A tyrosine on a β-strand is the most distinctive residue of this site, where the strand runs beside a helix bearing leucines and an alanine. The target was the ligand-binding domain-containing AsnC/Lrp transcription regulator of a Candidatus Bathyarchaeota archaeon, and the binder was a nanobody. All structures and binding outcomes were computed predictions, not measurements.

Target sequence: MRAYILVDIQPGRESDILTHLATVEGIVYADVVHGAFDLVVVLEGDPETIDKTIMRIRRLPYVKKTESMLSFHPTSWEELSYELSSGTMAKSRVERT

Starting nanobody: QVQLVESGGGLVQAGGSLKVSCAASGRTFIAYSFAWFRQAPGKEREFVSGINFTGKTYYADSVKGRFTISRDNTKNTVSLQMDSLKPEDTAVYYCAAALFRKYDLDDPKRYSYWGQGTQVTVSS

Modelled complex:
């Protein structure tokens, strides 16, 4: 199971949040973004672990709000985008650049 | 967010050893995954080795058994010990960082921060 968590952070506290996030279970990716939210966090795990981790992230100091999106049949956005743009599909998804 | 500075490059004879280091700034070091890439003249940048934020390590087949990546979360450094060096290891070595990247450390497009590189030259 995969979840995408959008995190809105109090300005100037981004490093504090990242330090706390290094201790939470199930994180496989994150990215700093611009817009209504400051951070995207990607989780993988069983539903119980994901739920606990979402609740932990929501309760971190300086987190203003979160939005969660759950994926039950994860095709990654990168994999799907590559497949749709290629026409002949990935010669190898593990091929190096 | 994070600044990366490589050091330790130089000239070494084939069969010799060299250690390159990447100093990373900031208190968020533990949240980053790191990789070494290298680029020889006229060639594409290629993956050498990676270490994710959990400490799991990855190696290109061409360096496996000869190179050892490590990280020191106290000193905020990532190191690449290079043993049994060959002339084909000659390249500029780049340190790269990505936030919480657990998998797919071998894709340079997934890294947000890059050092300036350090030259490694292996003579016969």
């Amino acid at each position: 199971m995969r979840a995408y968590i959008l995190v809105d952070i109090q300005p100037g506290r981004e490093s504090d949040i990242l330090t706390h996030l290094a201790t939470v279970e199930g994180i496989v990716y994150a990215d700093v973004v611009h817009g209504a939210f400051d951070l995207v966090v990607v989780l993988e795990g069983d539903p119980e672990t994901i739920d606990k981790t979402i609740m932990r992230i929501r309760r971190l100091p300086y987190v203003k709000k979160t939005e969660s999106m759950l994926s039950f049949h994860p095709t990654s956005w990168e994999e799907l985008s590559y497949e749709l743009s290629s026409g002949t599909m990935a010669k190898s998804r593990v091929e190096r650049t | 967010q994070v600044q990366l500075v490589e050091s330790g490059g130089g000239l070494v004879q084939a069969g010799g050893s060299l250690k390159v280091s990447c100093a990373a700034s900031g208190r968020t070091f533990i949240a980053y995954s790191f990789a070494w890439f290298r680029q020889a003249p006229g060639k594409e940048r290629e993956f050498v080795s990676g270490i994710n934020f959990t400490g799991k390590t990855y190696y290109a087949d061409s360096v496996k058994g000869r190179f050892t990546i490590s990280r020191d979360n106290t000193k905020n450094t990532v190191s690449l010990q290079m043993d049994s060096l060959k002339p084909e290891d000659t390249a500029v070595y780049y340190c790269a960082a990505a936030l919480f990247r657990k998998y797919d450390l071998d894709d340079p497009k997934r890294y947000s921060y890059w050092g300036q590189g350090t030259q490694v030259t292996v003579s016969s």

Residues are numbered sequentially along each chain, without an antibody numbering scheme. In the starting model, the binder's CDR1 lay against the target helix around S15 to A22, while CDR3 made backbone hydrogen bonds with the strand from V28 to A30. Each step was built on and compared with the current lead, initially this starting design.

## Step 1: A31, F100, K102 and D106

The first swaps were A31→I/F100→L/K102→N/D106→E. The binder's A31 touched target L18, and F100 nestled among target L21, A22, I27, Y29 and A30. K102 lay along target V28, while D106 had no stable partner. The set was predicted to be severely damaging. No reliable complex emerged, and the fault could not be assigned to any one swap.

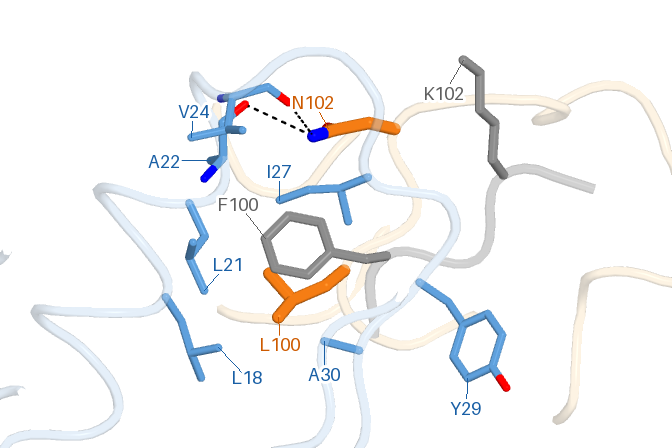
F100→L and K102→N near target L21, A22, I27 and Y29, with old side chains gray, new ones orange and target residues blue. These views use one predicted model apiece and draw its polar contacts as dashes; some don't hold up in repeat predictions, and the text doesn't count them.

## Step 2: K56

K56→S shortened a CDR2 lysine that made no lasting contact with the target. The swap was predicted to be tolerated, and the lead stood. Serine was equally unengaged, suggesting that neither length nor charge mattered much here.

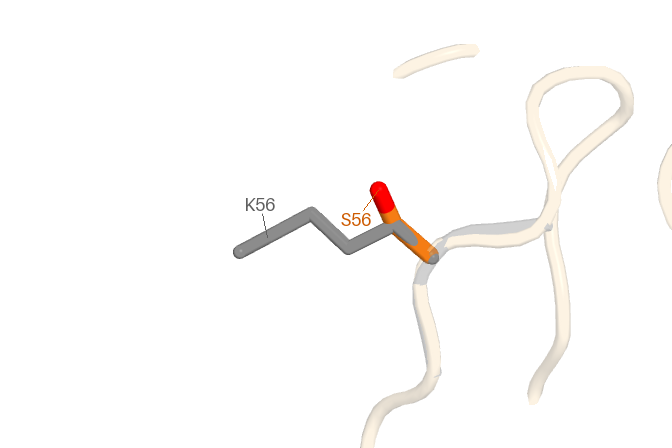
K56→S, with the old binder laid onto the new pose and no target residue near enough to draw.

## Step 3: K109

K109→E reversed the charge of a CDR3 residue that had no regular target partner. Predicted binding was essentially unchanged, and the swap was not kept. Glutamate found no partner either.

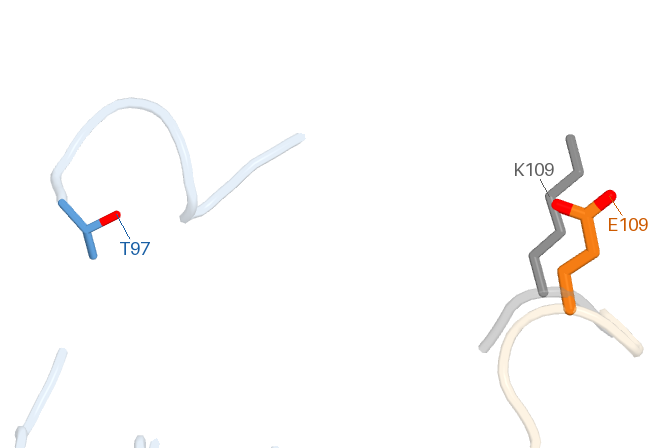
K109→E near target T97.

## Step 4: L99, R101, D107 and P108

L99→G/R101→F/D107→N/P108→E altered CDR3. L99 had rested on target L18 and A30, sharing a backbone hydrogen bond with the latter, and R101 on target Y29; the other two stood clear. The variant was a far poorer predicted binder and could not be placed with confidence. Glycine removes a hydrophobic side chain and, like the loss of proline, may loosen a loop, but these effects were not separated.

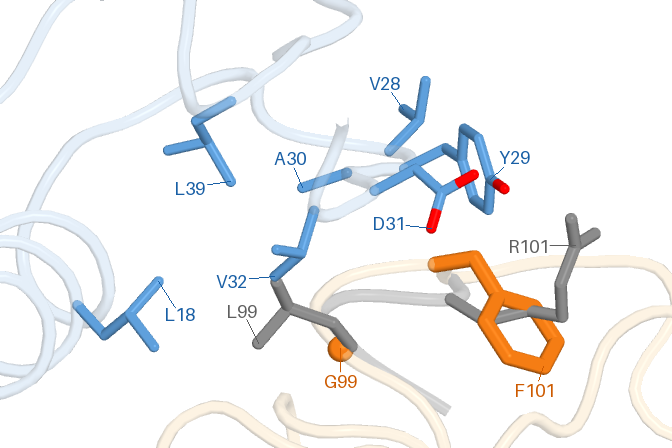
L99→G and R101→F laid onto the earlier pose, near target L18, V28, Y29 and A30.

## Step 5: D106

D106→E, part of step 1, was now made alone, lengthening an acidic side chain with no steady hold on the target. It was predicted to be tolerated, leaving the lead in place. Glutamate also stayed free, so the earlier failure probably involved the other swaps.

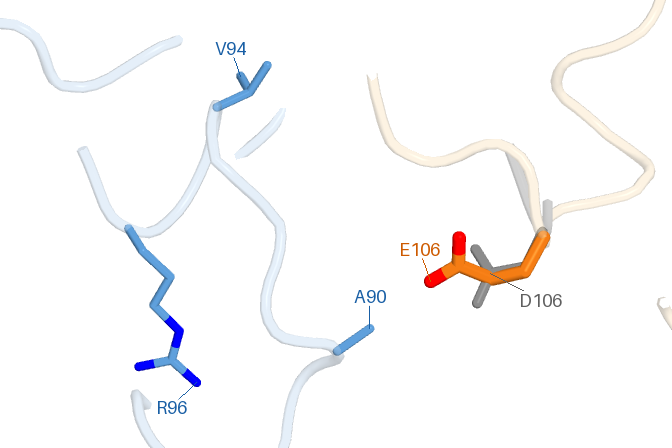
D106→E near target A90, V94 and R96.

## Step 6: F100, R101, Y103 and D106

In F100→W/R101→K/Y103→K/D106→N, the first swap enlarged the ring lodged between the target's helix and strand. R101 and Y103 had covered target Y29 and V28, respectively, and D106 was free. Together the swaps were predicted to be highly damaging. The model gave no dependable pose; crowding by tryptophan and loss of the Y103 ring were both possible causes.

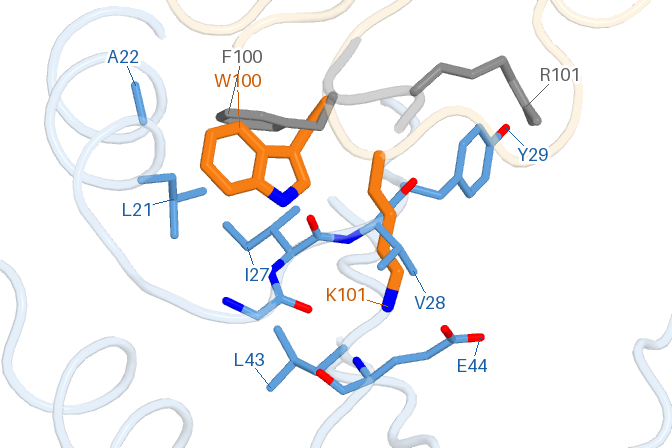
F100→W and R101→K laid onto the earlier pose, near target L21, A22, I27, V28 and Y29.

## Step 7: K109

K109→Q put a neutral amide in place of the unpartnered CDR3 lysine. The variant was neither a better nor a poorer predicted binder and was set aside. Glutamine made no lasting contact, and with positive, negative and neutral residues faring alike, charge seemed unimportant here.

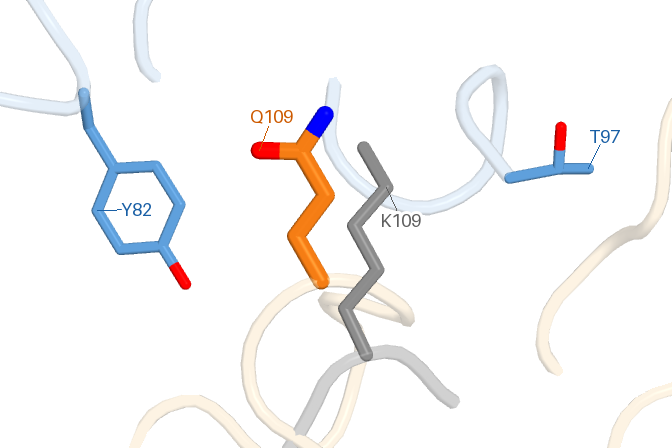
K109→Q near target Y82 and T97.

## Step 8: R27

R27→A truncated a CDR1 arginine that leaned on target S15 and formed a salt bridge with target D16. The result was a better predicted binder and became the current lead. Alanine made no stable contact, and the binder's T28 also stopped packing against S15. These losses did not explain the gain, although an exposed salt bridge may repay little of the cost of desolvating and ordering an arginine.

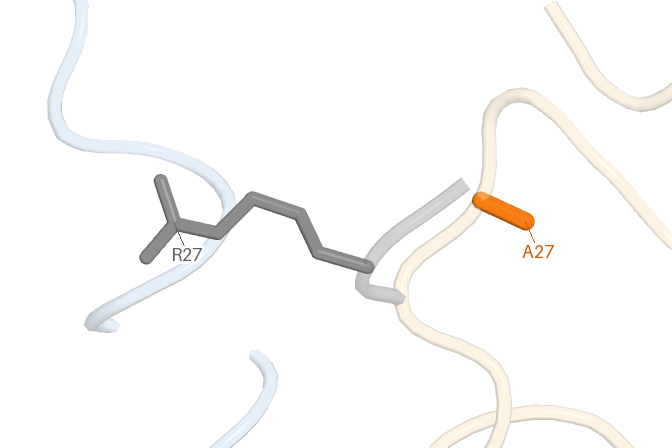
R27→A, with the old binder laid onto the new pose and no target residue within drawing range.

## Step 9: F53, L99, F100 and R101

F53→L/L99→Y/F100→M/R101→H came next. F53, in CDR2, only grazed target A22 and I27. L99 sat on target L18 and A30, F100 filled the pocket between helix and strand, now touching L18 too, and R101 met target Y29. A much poorer predicted binder resulted, with no trustworthy placement. Reshaping consecutive contact residues may have spoiled the fit of CDR3, though no single swap could be blamed.

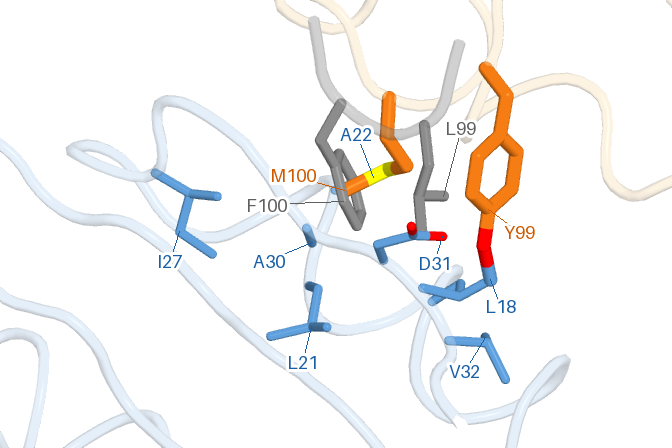
F100→M and L99→Y near target L18, L21, A22, I27 and A30.

## Step 10: F100

F100→Y added a hydroxyl to the ring enclosed by target L18, L21, A22, I27, Y29 and A30. The swap was predicted to be damaging and was dropped. Tyrosine hydrogen-bonded to the backbone of L18 and A22 and kept most of the old contacts, but no longer packed against L18. The new bonds apparently did not compensate for burying a polar group in a snug, hydrophobic pocket.

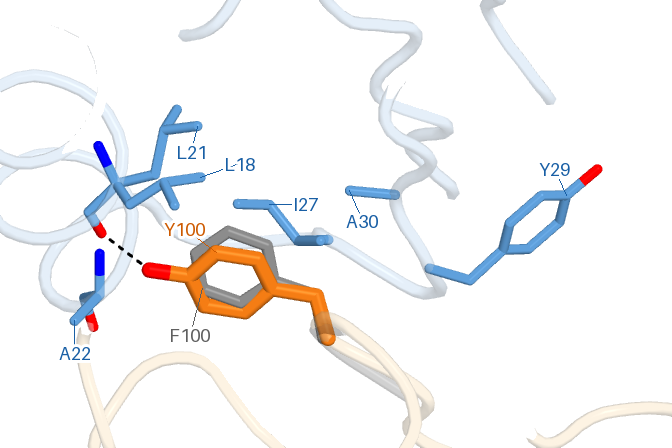
F100→Y among target L18, L21, A22, I27, Y29 and A30.

## Step 11: A31, F100, Y103 and D107

A31→L/F100→M/Y103→F/D107→Q changed an alanine brushing target L18, the pocket phenylalanine, the tyrosine on target V28 and an unengaged aspartate. The combination was predicted to be very damaging, and its pose was left uncertain. Flexible methionine may fill the pocket less well than a flat ring, but the accompanying swaps prevented a firm conclusion.

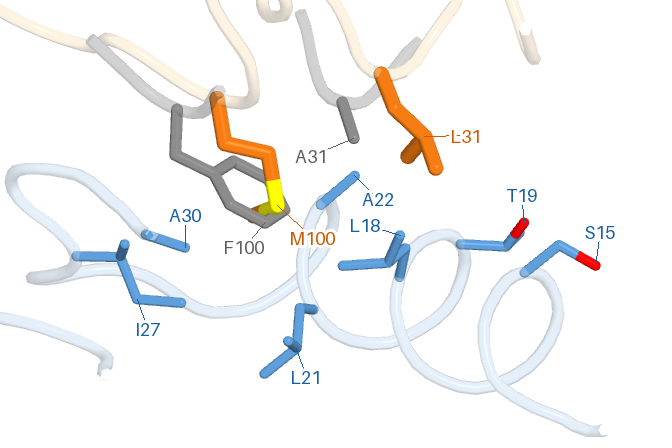
F100→M and A31→L near target L18, T19, L21, A22 and I27.

## Step 12: R101

R101→Y put an aromatic ring in place of the CDR3 arginine lying against target Y29. This was predicted to be advantageous, and the variant took over as the current lead. Y101 kept the contact, while the binder's R110 now also packed against Y29 and hydrogen-bonded to it through its own backbone. The more rigid side chain may have helped the loop settle around the target tyrosine.

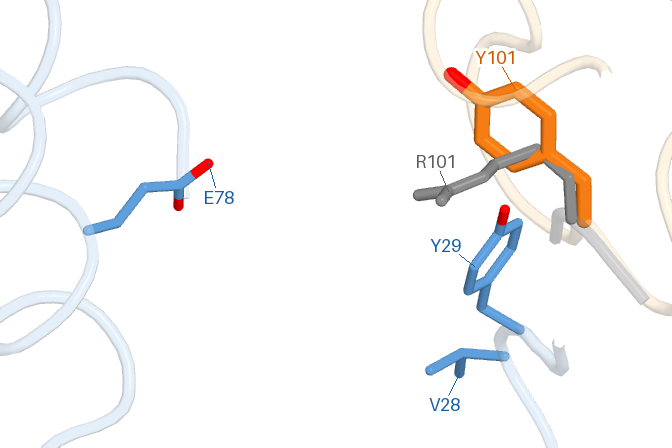
R101→Y near target V28, Y29 and E78.

## Step 13: F53, F100, Y103 and S112

The swaps were F53→V/F100→W/Y103→E/S112→N. F100 occupied the pocket and Y103 covered target V28, whereas F53 and S112 only skimmed target I27 and D31, respectively. This was a far poorer predicted binder, for which no convincing complex was found. As in step 6, a larger pocket residue came with a charge at binder position 103, and either could have disturbed the hydrophobic contacts.

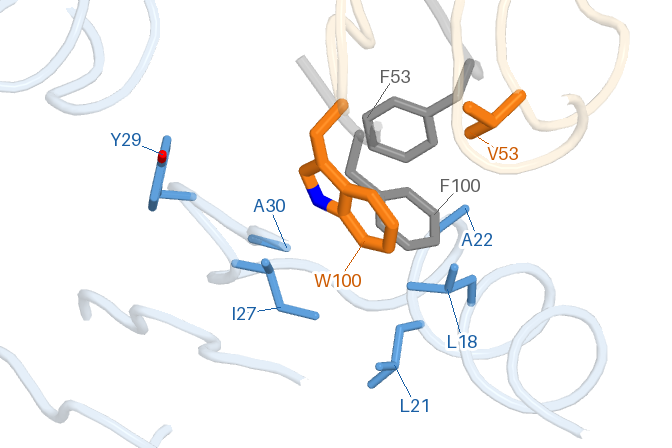
F100→W and F53→V near target L18, L21, A22, I27 and Y29.

## Step 14: F53, K56, D107 and R110

F53→W/K56→S/D107→N/R110→K spanned CDR2 and CDR3. F53 had only a glancing contact with target I27, K56 and D107 had no steady partners, and R110 held target Y29. The set was predicted to be advantageous and was carried forward as the current lead.

W53 lay against target A22 and hydrogen-bonded to its backbone, while the binder's I30 lost contact with that alanine. K110 preserved both interactions with Y29, and S56 and N107 remained free. Tryptophan, which offers a ring NH that phenylalanine lacks, was a plausible contributor, but its effect was never isolated.

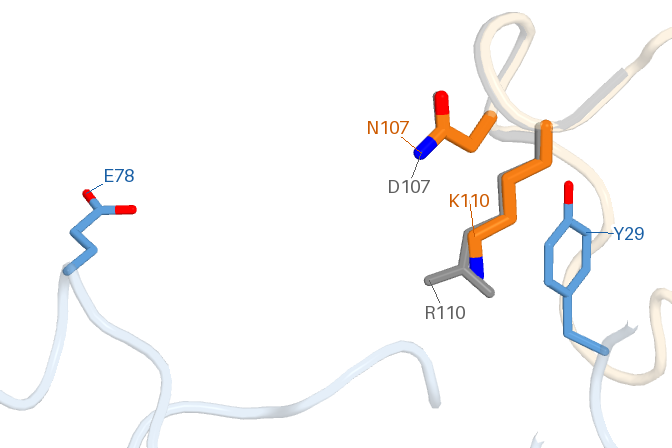
R110→K and D107→N near target Y29 and E78.

## Step 15: Y101

Y101→F removed the hydroxyl from the binder ring resting on target Y29. Predicted binding became far poorer, and the swap was discarded. The nanobody shifted, F101 lost the contact, and the hydrogen bonds from W53 to target A22 and from L99 to target A30 disappeared. New contacts with target T19, A22 and E78 did not compensate. Arginine and tyrosine had both held this position, so a polar tip may matter, although no specific bond to the hydroxyl accounted for it.

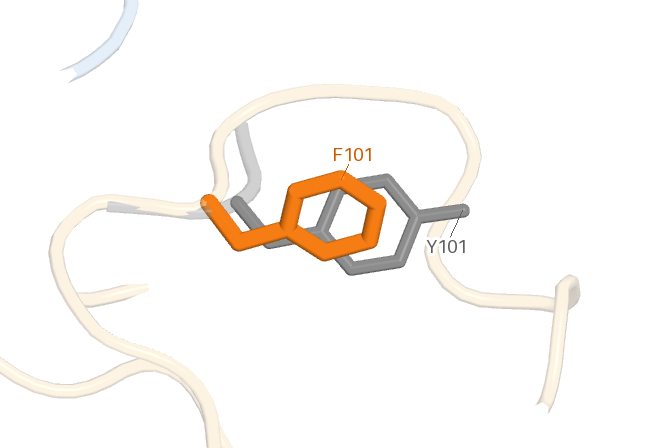
Y101→F, with the old binder laid onto the new pose and no target residue close enough to show.

## Step 16: A31

A31→Y placed a large ring where the CDR1 alanine touched target L18. The swap was predicted to be strongly damaging. Y31 spread over target L18, T19 and A22 and hydrogen-bonded to T19, and the binder's S112 gained a bond to target D31. However, the binder's T28 lost its hydrogen bond to S15 and its contact with L18, and W53 lost its bond to A22. The added bulk probably displaced its neighbors from the helix.

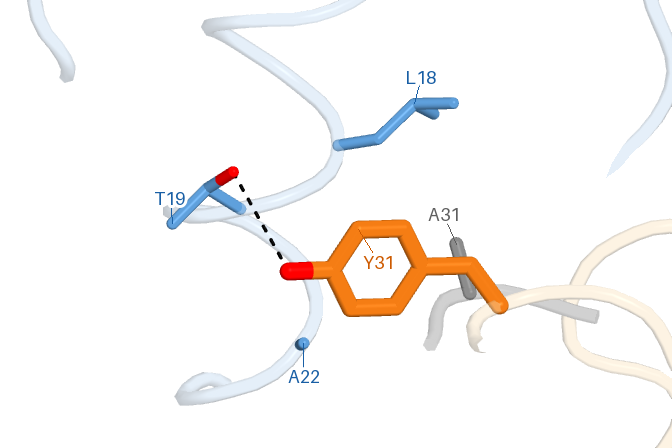
A31→Y beside target L18, T19 and A22.

## Step 17: L99, F100, Y101 and D104

L99→F/F100→S/Y101→L/D104→G replaced the CDR3 residues on target L18 and A30, in the pocket and on target Y29, along with an aspartate at the fringe of target E95. The variant was a much poorer predicted binder, with no well-defined pose. Serine would leave the pocket largely empty, though the other swaps may have contributed.

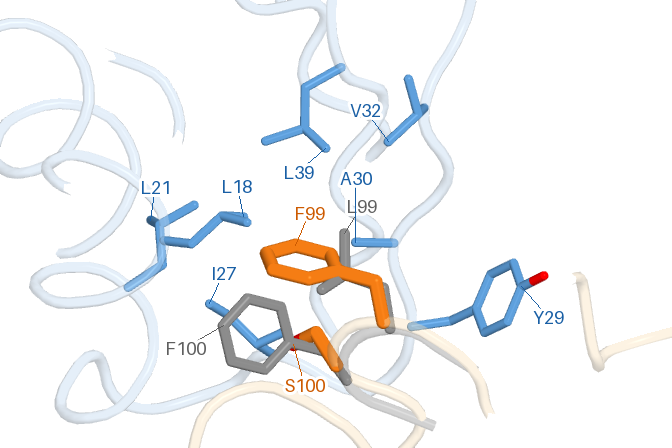
F100→S and L99→F laid onto the earlier pose, near target L18, L21, I27, Y29 and A30.

## Step 18: F100

F100→I exchanged the ring between the target's helix and strand for a branched aliphatic side chain. On its own, this was predicted to be severely damaging, and the complex could no longer be modelled reliably. Hydrophobicity alone appeared insufficient: the pocket probably needed the reach and flat shape of the ring.

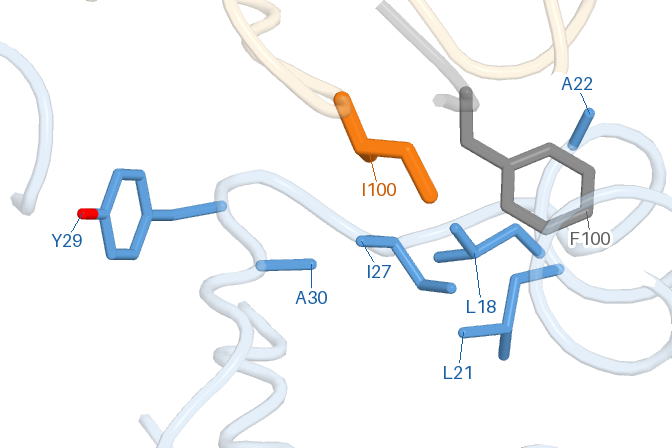
F100→I among target L18, L21, A22, I27, Y29 and A30.

## Step 19: K102

K102→H changed the CDR3 lysine that lay along target V28 and shared a backbone hydrogen bond with it. The variant proved a far poorer predicted binder and had no credible pose. The contacts did not explain so large a loss, although a shorter, rigid side chain might disturb the backbone pairing.

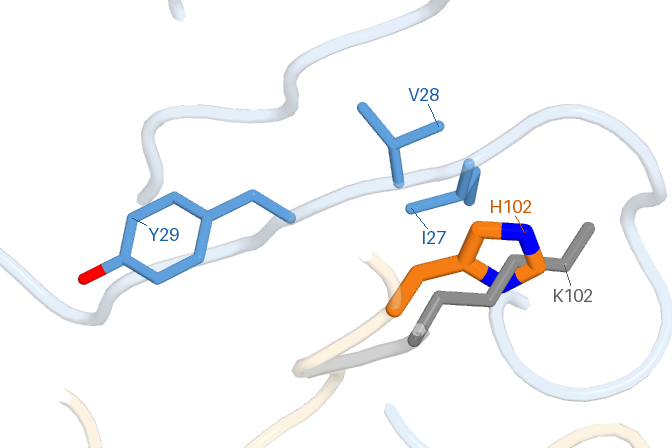
K102→H near target I27, V28 and Y29.

## The resulting design

The best design was the lead from step 14, carrying R27→A/F53→W/K56→S/R101→Y/D107→N/R110→K. It was a far better predicted binder than the start, with a confidently modelled interface.

Final nanobody: QVQLVESGGGLVQAGGSLKVSCAASGATFIAYSFAWFRQAPGKEREFVSGINWTGSTYYADSVKGRFTISRDNTKNTVSLQMDSLKPEDTAVYYCAAALFYKYDLDNPKKYSYWGQGTQVTVSS

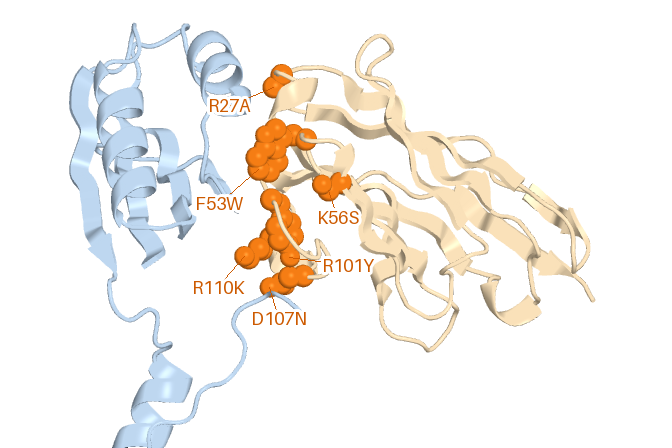
The whole final complex, with the target pale blue, the binder pale orange and side chains that differ from the start as orange spheres.

The predictions favored a CDR3 whose residues 99, 100 and 102 paired through their backbones with target A30, Y29 and V28. At its center, phenylalanine at binder position 100 suited the hydrophobic pocket better than tyrosine or isoleucine. Target Y29 was best met by tyrosine at 101, supported by arginine or lysine at 110, and lysine was preferred to histidine at 102. L99 and Y103 supplied flanking hydrophobic contacts, but were never varied alone.

Along the target helix, the models favored a small residue at binder position 31, with T28 reaching S15, and alanine over arginine at 27. Tryptophan at 53 belonged to a favorable set of swaps, while positions 56, 106 and 109 accepted the single changes tried. The predictions argued against altering the pocket phenylalanine, removing the Y101 hydroxyl, or adding bulk that won new contacts at the expense of neighboring ones.